Engineer: This site poses a mixed chemical problem. A greasy pocket lies beside a helix edge carrying both acidic and basic side chains, and next to them runs a loop of very small residues whose exposed backbone offers polar partners but little to grip. A binder has to satisfy all three at once. The target is a glyoxylase I family protein from Caulobacter, and the binder is a nanobody. Numbers simply count along each chain as shown.

Target sequence: MPASSSPLASVLGPSHIALEVADLERSLQFYTSVLGLEIFYDERQTATPPSIKGVVAGFAIELAQIQPPPAANGPTQVKPPAGAPCVAFTVEDAIGAHGRLRAAGVSVESAVKEVQGVKFFYVYDPDGYPMELIEFPPGARALADLRRYFDATPSV

Starting nanobody sequence: QVQLVESGGGSVQAGGSLRLSCAASGYTDSLYSMGWFRQAPGKEREGVAALHVKLDVAYYADSVKGRFTVSLDNAKNTVYLQMNSLKPEDTALYYCAATDEPGWPNLDESDYNYWGQGTQVTVSA

Backbone model:
């Protein structure tokens, strides 16, 4: 038997998240304005389906036109089902970000939640995809950084 | 709570222009988006253009992109639809609509909860 418990896929790291969107131009407005998306590869004219690749703070996102495209009088939002996966982005100031987004009329949860010093809330993109904006305690910038605070010994 | 009144409809030859207005009154501070829908005879109502009244972000149906422009006059609580290069297939009853729900503009009729009575646009060949 192999002594190693190595994963079968030999993952090297995170690559990107991909979203199918009802309208690429509308989604670009949102991701650029709300999350600071910077396009690095524009395939709107060259890919099937049309797509855009960009980064938000160095993390890659692909936006792809849903296929088949919406009918002229049909729904203009994907509206993912409840329980759809959620991408999370680390922010410096969750309370400040929430206030600015809410004042601007972007779809956000009504309040910032706090659990064990982590502050977070959900924002919804033009298709209704949920995204978590999350602030960690000082010294942490991602969920995995919290590993050192979790003890292998159960608490009482 | 919110009333919407459209105006500016009429008859025009193909290639012409019209400008529709939608005046909002009542509790308008609660509004986040205003938009235009249209219904041609025998067809289902369809979205035309929508504008987020705080972010000044617009969304257009593919059939009108480049020809129609939606804009806001905040001082008058009035949304305009400038319609250029009109075609006979633009002939319809045009409705103003608004929502008090936040979110990016869309043309999904069920997301709009205030509606005007409509103004007729007729484009002759």
């Amino acid at each position: 038997m192999p002594a190693s418990s190595s994963p079968l896929a030999s993952v090297l790291g995170p690559s990107h998240i991909a979203l199918e969107v009802a309208d690429l131009e509308r989604s670009l407005q949102f991701y650029t304005s709300v999350l600071g998306l910077e396009i690095f590869y524009d395939e709107r004219q060259t890919a099937t389906p049309p797509s855009i690749k960009g980064v938000v703070a160095g993390f890659a996102i692909e936006l792809a036109q849903i296929q088949p495209p919406p009918a002229a009088n049909g729904p203009t939002q994907v509206k993912p089902p409840a329980g759809a996966p959620c991408v999370a982005f680390t922010v410096e100031d969750a309370i400040g970000a929430h206030g600015r987004l809410r004042a601007a009329g972007v779809s956000v949860e009504s309040a910032v939640k706090e659990v064990q010093g982590v502050k977070f809330f959900y924002v919804y993109d033009p298709d209704g995809y949920p995204m978590e904006l999350i602030e960690f305690p000082p010294g942490a910038r991602a969920l995995a950084d919290l590993r050192r605070y979790f003890d292998a010994t159960p608490s009482v | 709570q919110v009333q919407l009144v459209e105006s500016g409809g009429g008859s025009v030859q193909a290639g012409g222009s019209l400008r529709l207005s939608c005046a909002a009154s009542g509790y308008t501070d609660s509004l986040y988006s205003m938009g235009w829908f249209r219904q041609a005879p025998g067809k289902e109502r369809e979205g035309v253009a929508a504008l987020h009244v705080k972010l000044d972000v617009a969304y257009y149906a593919d059939s009108v992109k480049g020809r129609f422009t939606v804009s806001l006059d905040n001082a008058k609580n009035t949304v305009y639809l400038q319609m250029n290069s009109l075609k006979p297939e633009d002939t319809a009853l045009y409705y103003c609509a608004a929502t008090d729900e936040p979110g990016w503009p869309n043309l999904d009729e069920s997301d709009y909860n205030y509606w005007g009575q409509g103004t007729q646009v007729t484009v002759s060949a």

Where does the starting design touch the target?

Analyst: Its longest hypervariable loop, CDR3, places W104 against target residues R26, Q29, F30, V34 and P126. That is the greasy part. CDR1 and CDR2 cover the small-residue loop: Y32 packs against target G105, H52 hydrogen-bonds to the G105 backbone, and K54 and L55 lie against target A104. Y59 reaches target D23, R26 and T76, while K65 forms a salt bridge with D23. All of this, structures and binding effects alike, is computed; nothing here has been measured.

Engineer: Take W104->Y/N106->S first, both in CDR3. What do the old residues do?

Analyst: W104 fills the greasy contact just described, and N106 packs against target Q77. The variant is a far poorer predicted binder, so the parent sequence stays as it is. The model no longer finds a reliable placement for either new residue. Tyrosine is smaller than tryptophan and may fill the pocket less well, but the pair doesn't show which mutation does the harm.

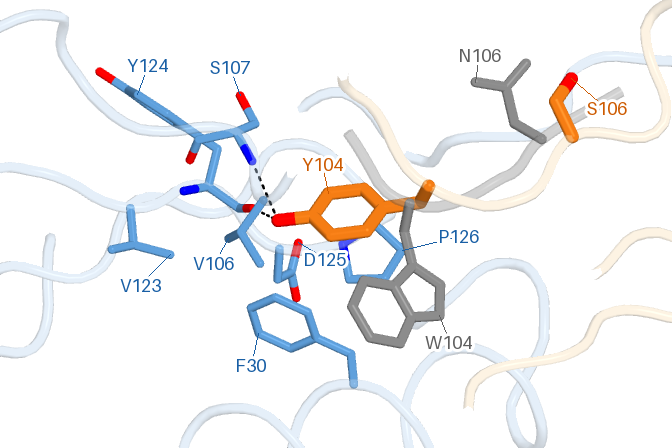
W104->Y/N106->S, old side chains gray and new ones orange, near target residues (blue) F30, V106, S107, V123, Y124, D125 and P126. The close-ups each come from a single predicted structure, whose polar contacts are dashed; the text counts only contacts that most of the models share.

Engineer: Next is P102->I, at the CDR3 position that packs against target G105. Does a larger aliphatic side chain work there?

Analyst: Predicted affinity decreases sharply, and the parent sequence is kept. The interface is no longer modelled with confidence, so there are no new contacts to read. A plausible reason is that isoleucine lacks proline's rigid ring and puts a bulkier, more flexible group beside a glycine.

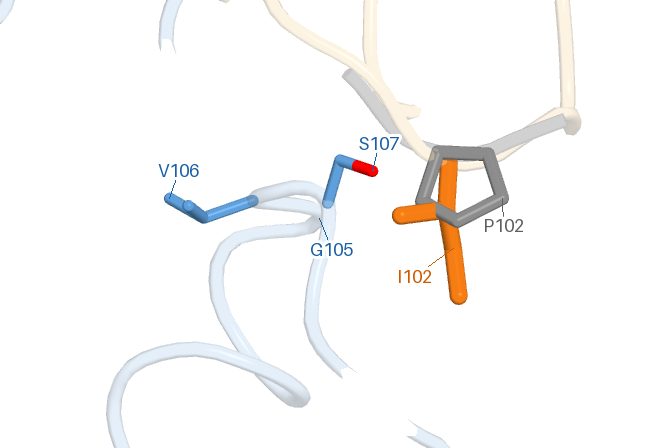
P102->I beside target residues G105, V106 and S107.

Engineer: Now Y32->L/L107->Y. One is in CDR1 against target G105; the other is in CDR3, where the L107 backbone hydrogen-bonds to target T76.

Analyst: This variant is a better predicted binder and becomes the parent sequence. L32 still packs against G105, while Y107 loses the T76 bond and only grazes target D23. Elsewhere, H52 shifts its hydrogen bond from the G105 backbone to that of A104, Y59 gains contact with target E25, and E46 lets go of target N73. A smaller, nonpolar residue at 32 may suit the small-residue loop, but the two mutations can't be credited separately.

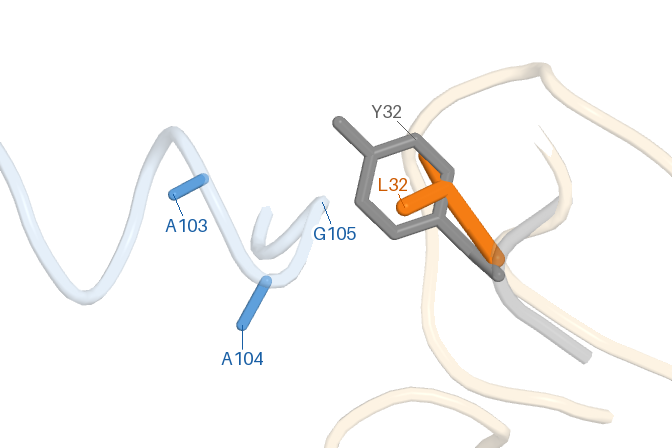
Y32->L, with the old binder laid onto the new pose, near target residues A103, A104 and G105.

Engineer: From that new parent, consider Y59->I in CDR2. Y59 now packs against target E25 and R26. Is an aliphatic side chain enough?

Analyst: No: the variant is a much poorer predicted binder, and the parent sequence stands. The model can't place I59 dependably. Isoleucine has neither the aromatic ring nor the hydroxyl of tyrosine, and beside two charged residues that combination probably matters.

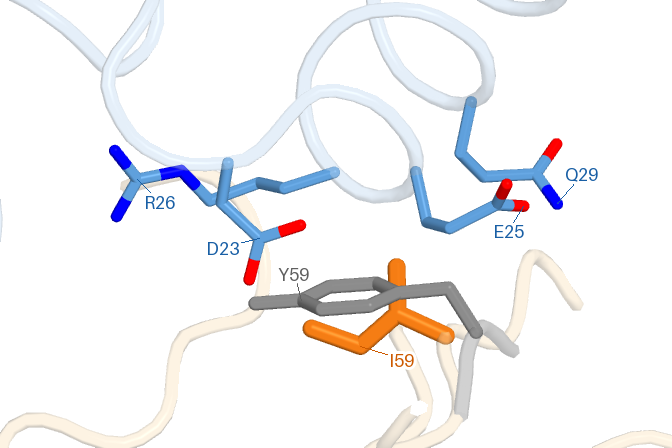
Y59->I, with the variant laid onto the earlier design's pose, near target residues D23, E25, R26 and Q29.

Engineer: L55->R, also in CDR2, swaps a greasy side chain for a long, positively charged one. What does L55 touch in this parent?

Analyst: Only the edge of target S33, lightly. Even so, predicted affinity falls by a large margin and the mutation is not carried forward. No trustworthy pose remains for R55. The likely problem is a charged group placed where the surroundings are small and mostly nonpolar.

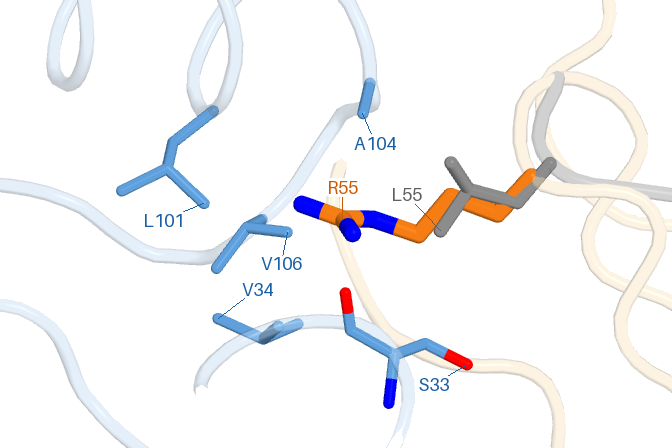
L55->R, with the variant laid onto the earlier design's pose, near target residues S33, V34, L101, A104 and V106.

Engineer: How about L32->M/H52->L? L32 packs against target G105, and H52 both packs against target A104 and hydrogen-bonds to its backbone.

Analyst: The pair makes a far poorer predicted binder, leaving the parent sequence unchanged. Neither new side chain is positioned with confidence. Leucine at 52 cannot make the side-chain hydrogen bond that histidine makes, which may be costly, though methionine at 32 could share the blame.

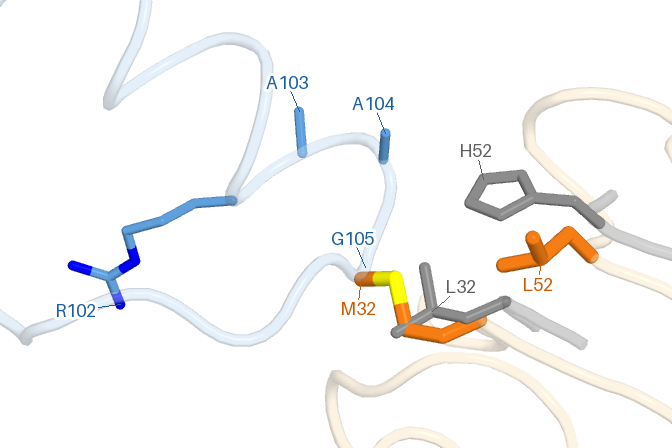
L32->M/H52->L near target residues R102, A103, A104 and G105.

Engineer: A58->K puts a long, charged side chain in CDR2, where alanine just brushes target Q29. Could it find a partner on the helix?

Analyst: The predictions don't support that. Predicted affinity drops steeply, the model loses its hold on the binding pose, and the parent sequence remains. Alanine's own contact is slight, so the likelier trouble is the added bulk and charge rather than anything lost.

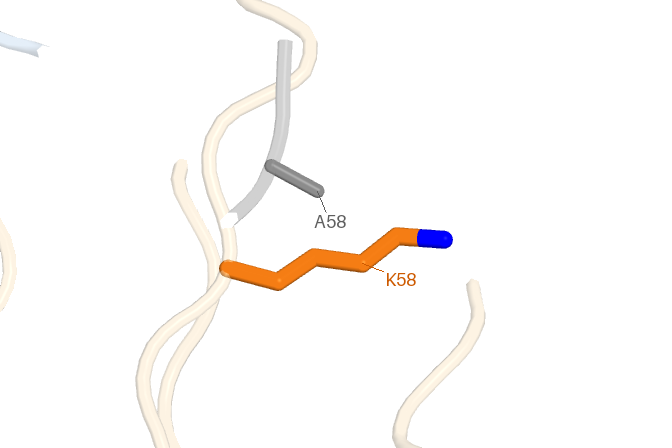
A58->K, old side chain gray and new one orange, with no target residue close enough to be drawn.

Engineer: W104->Y now comes alone. In this parent, W104 packs against target R26, Q29, F30, S33, V34, V106 and P126. Would another aromatic residue do?

Analyst: It would not, by these predictions: the variant is a far poorer predicted binder, and the parent sequence holds. The pose is again unreliable. Because this is a single mutation, the loss belongs to W104 itself. Tyrosine keeps an aromatic ring but is smaller and more polar, so it probably covers less of the greasy surface.

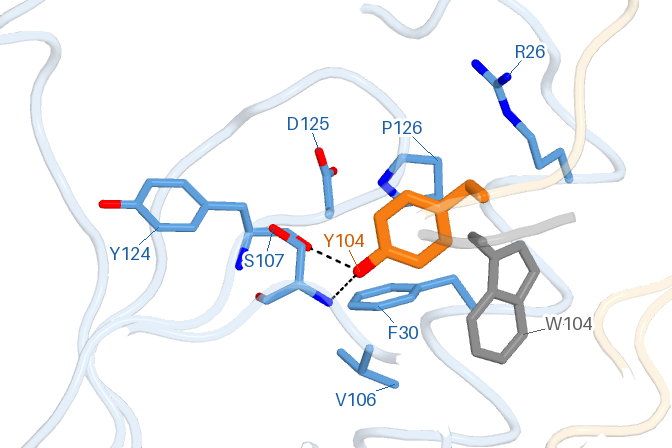
W104->Y near target residues R26, F30, V106, S107, Y124, D125 and P126.

Engineer: Y59->V returns to the CDR2 tyrosine that packs against target E25 and R26. Valine is smaller than isoleucine. Does that change the picture?

Analyst: Hardly. Predicted affinity again decreases greatly, no dependable position emerges for V59, and the parent sequence is retained. Valine also lacks both ring and hydroxyl, so the same inference applies.

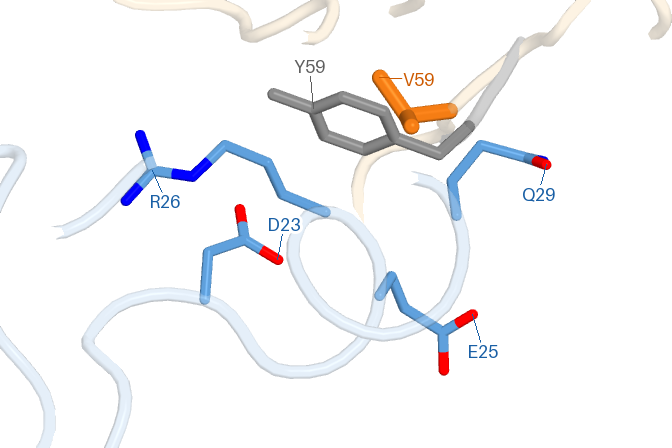
Y59->V, with the variant laid onto the earlier design's pose, near target residues D23, E25, R26 and Q29.

Engineer: Y107->F removes a single hydroxyl in CDR3. Y107 only grazes target D23, so how much can it matter?

Analyst: A great deal, according to the model: this is a far poorer predicted binder, and the parent sequence keeps Y107. F107 lightly touches target T76 instead of D23. L55 gains packing against target A104, while Y59 loses its contact with E25. The hydroxyl's polarity may help near an acidic residue, but such faint contacts don't account for so large a drop.

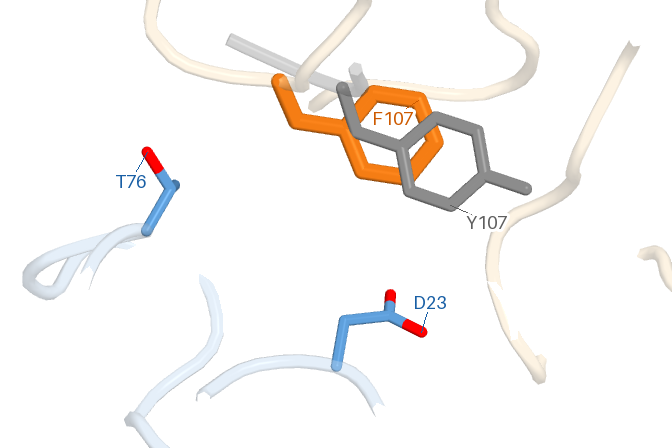
Y107->F near target residues D23 and T76.

Engineer: G103->A adds one methyl group in CDR3, where the G103 backbone hydrogen-bonds with the backbone of target G105.

Analyst: The variant is a poorer predicted binder, though the loss is not among the large ones. The parent sequence stays. A103 keeps the same backbone hydrogen bond, so the listed contacts don't explain the decline. The extra methyl may simply crowd a tight spot.

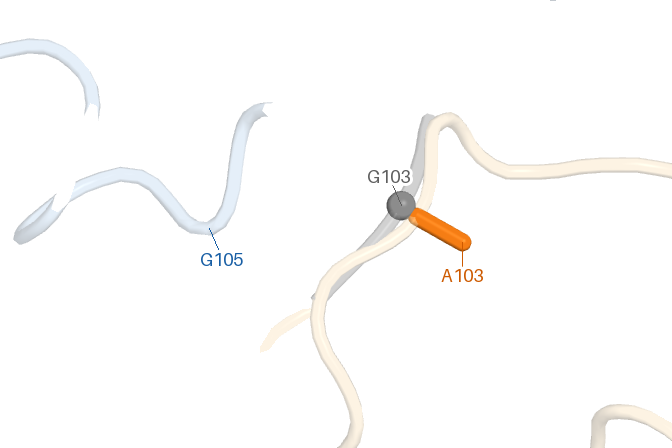
G103->A near target residue G105.

Engineer: Next, L32->I/N106->S. L32 packs against target G105, and N106 barely meets target R26.

Analyst: Predicted affinity increases, and this variant becomes the new parent sequence. The contacts look the same as before: I32 packs against G105, and S106 brushes R26. They offer no explanation for the gain, and the pair leaves open which mutation supplies it. What can be said is that isoleucine preserves the nonpolar character at 32.

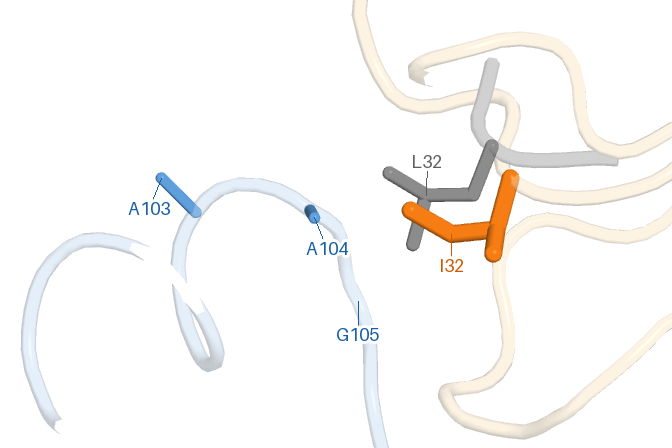
L32->I near target residues A103, A104 and G105.

Engineer: With that parent, I32->S/D108->P changes CDR1 and CDR3 together. I32 packs against target G105, while D108 has no steady contact with the target here.

Analyst: The result is a much poorer predicted binder, so both mutations are dropped. Neither S32 nor P108 gets a dependable position. Serine gives up the nonpolar surface that isoleucine offers, which is a possible cause, but proline may equally disturb the CDR3 loop.

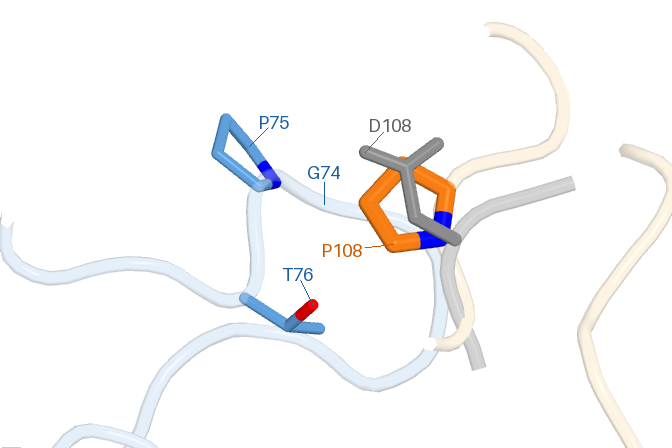
D108->P near target residues G74, P75 and T76.

Engineer: K54->F/Y59->W brings two large aromatics into CDR2. K54 packs against target A104, and Y59 against target E25 and R26.

Analyst: Predicted affinity falls heavily, and the parent sequence is unchanged. The modelled interface is too uncertain to give new contacts. Tryptophan keeps an aromatic ring at 59 but is bulkier and has no hydroxyl, while phenylalanine removes the charge at 54. Either could be responsible.

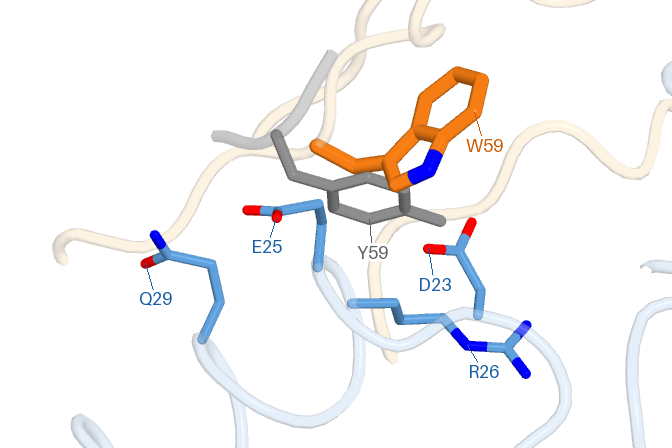
Y59->W, with the variant laid onto the earlier design's pose, near target residues D23, E25, R26 and Q29.

Engineer: And Y59->L/G103->A? The tyrosine contacts are as before, and the G103 backbone still bonds with that of target G105.

Analyst: That variant is far poorer as a predicted binder and goes no further. Both residues lose their reliable placement. On its own, in an earlier parent, G103->A cost less than this, so Y59->L probably adds to the damage. Leucine, too, lacks the ring and the hydroxyl.

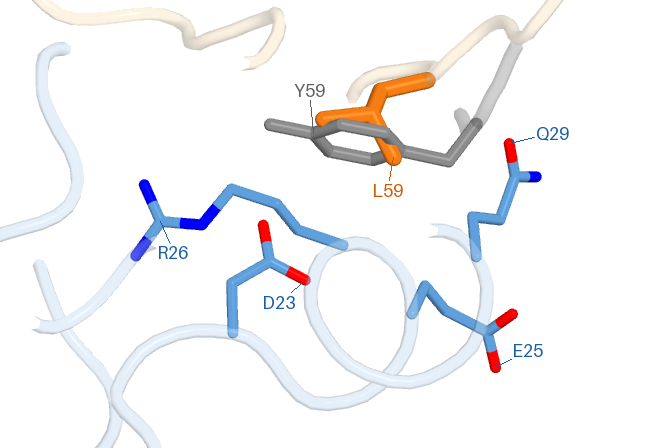
Y59->L near target residues D23, E25, R26 and Q29.

Engineer: H52->N, in CDR2, trades one polar side chain for a smaller one. H52 packs against target A104 and hydrogen-bonds to its backbone.

Analyst: The variant is a better predicted binder, and it takes over as the parent sequence. N52 keeps the hydrogen bond to the A104 backbone but not the packing. V57 gains contact with target Q29, P102 loses its contact with G105, and D62 now sits near the like-charged E25. A compact polar side chain seems to fit beside alanine, though these mixed changes don't fully explain the gain.

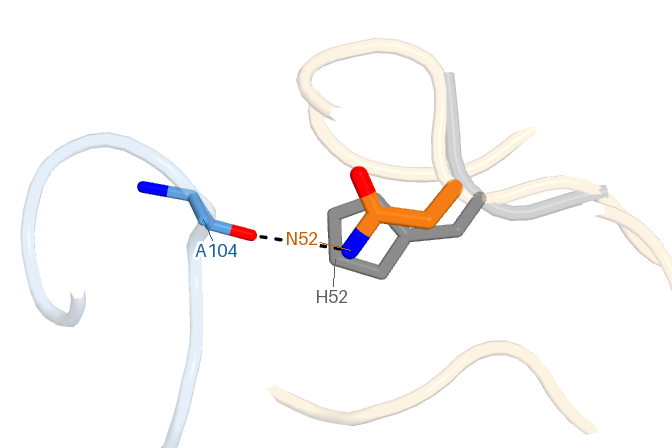
H52->N near target residue A104.

Engineer: From there, I32->L/P105->I. I32 packs against target G105, and P105 in CDR3 only skims target R26.

Analyst: This one is a far poorer predicted binder, and the parent sequence is kept. Neither L32 nor I105 is confidently placed. An earlier parent carried leucine at 32 without such trouble, so losing the rigid proline is a reasonable suspect, but the pair doesn't prove it.

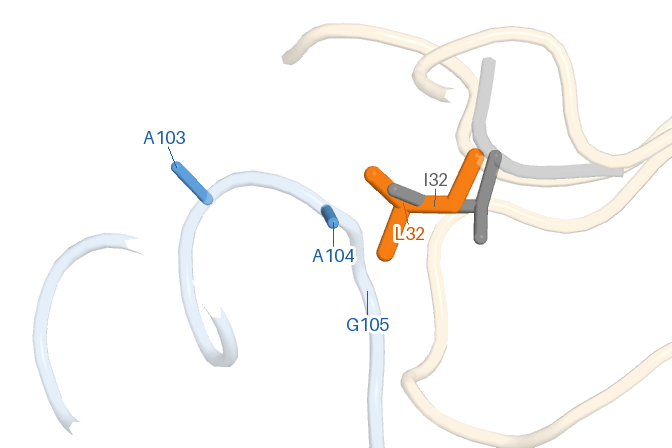
I32->L near target residues A103, A104 and G105.

Engineer: Which sequence is the best overall, then?

Analyst: The one carrying H52->N. Relative to the starting design it combines Y32->I, H52->N, N106->S and L107->Y, and it is a far better predicted binder than that start.

Final nanobody sequence: QVQLVESGGGSVQAGGSLRLSCAASGYTDSLISMGWFRQAPGKEREGVAALNVKLDVAYYADSVKGRFTVSLDNAKNTVYLQMNSLKPEDTALYYCAATDEPGWPSYDESDYNYWGQGTQVTVSA

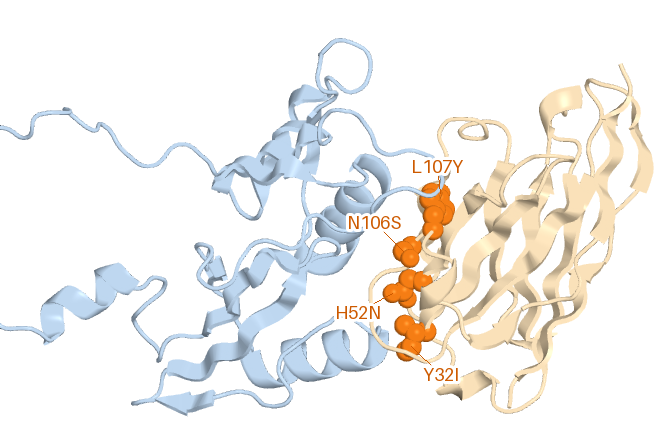
The whole final complex, target pale blue and binder pale orange, with the side chains that differ from the start shown as orange spheres.

Engineer: What does this target want from a binder?

Analyst: The predictions favor a large aromatic anchor, with small or polar residues fitted closely around it. W104 is that anchor, spanning target R26, Q29, F30, S33, V34, V106 and P126, and even tyrosine is a poor substitute. At 59, keep tyrosine against target E25 and R26: isoleucine and valine each fail alone, and leucine and tryptophan fail in pairs.

Against the small-residue loop, position 32 appears to want a compact nonpolar side chain, with isoleucine in the best design, though every change there came with another. Position 52 favors a small polar side chain that can hydrogen-bond to the A104 backbone; asparagine does this.

Keep glycine at 103, where the backbone pairs with target G105, and proline at 102. Avoid positive charge at 55 and 58, where leucine and alanine serve better. Retain the hydroxyl of Y107, even though its contacts don't show why it matters. K65 is worth keeping too, since it forms a salt bridge with target E25 in the final model, although no variant tests it. The roles of 54, 105, 106 and 108 remain unsettled, because they changed only alongside other residues.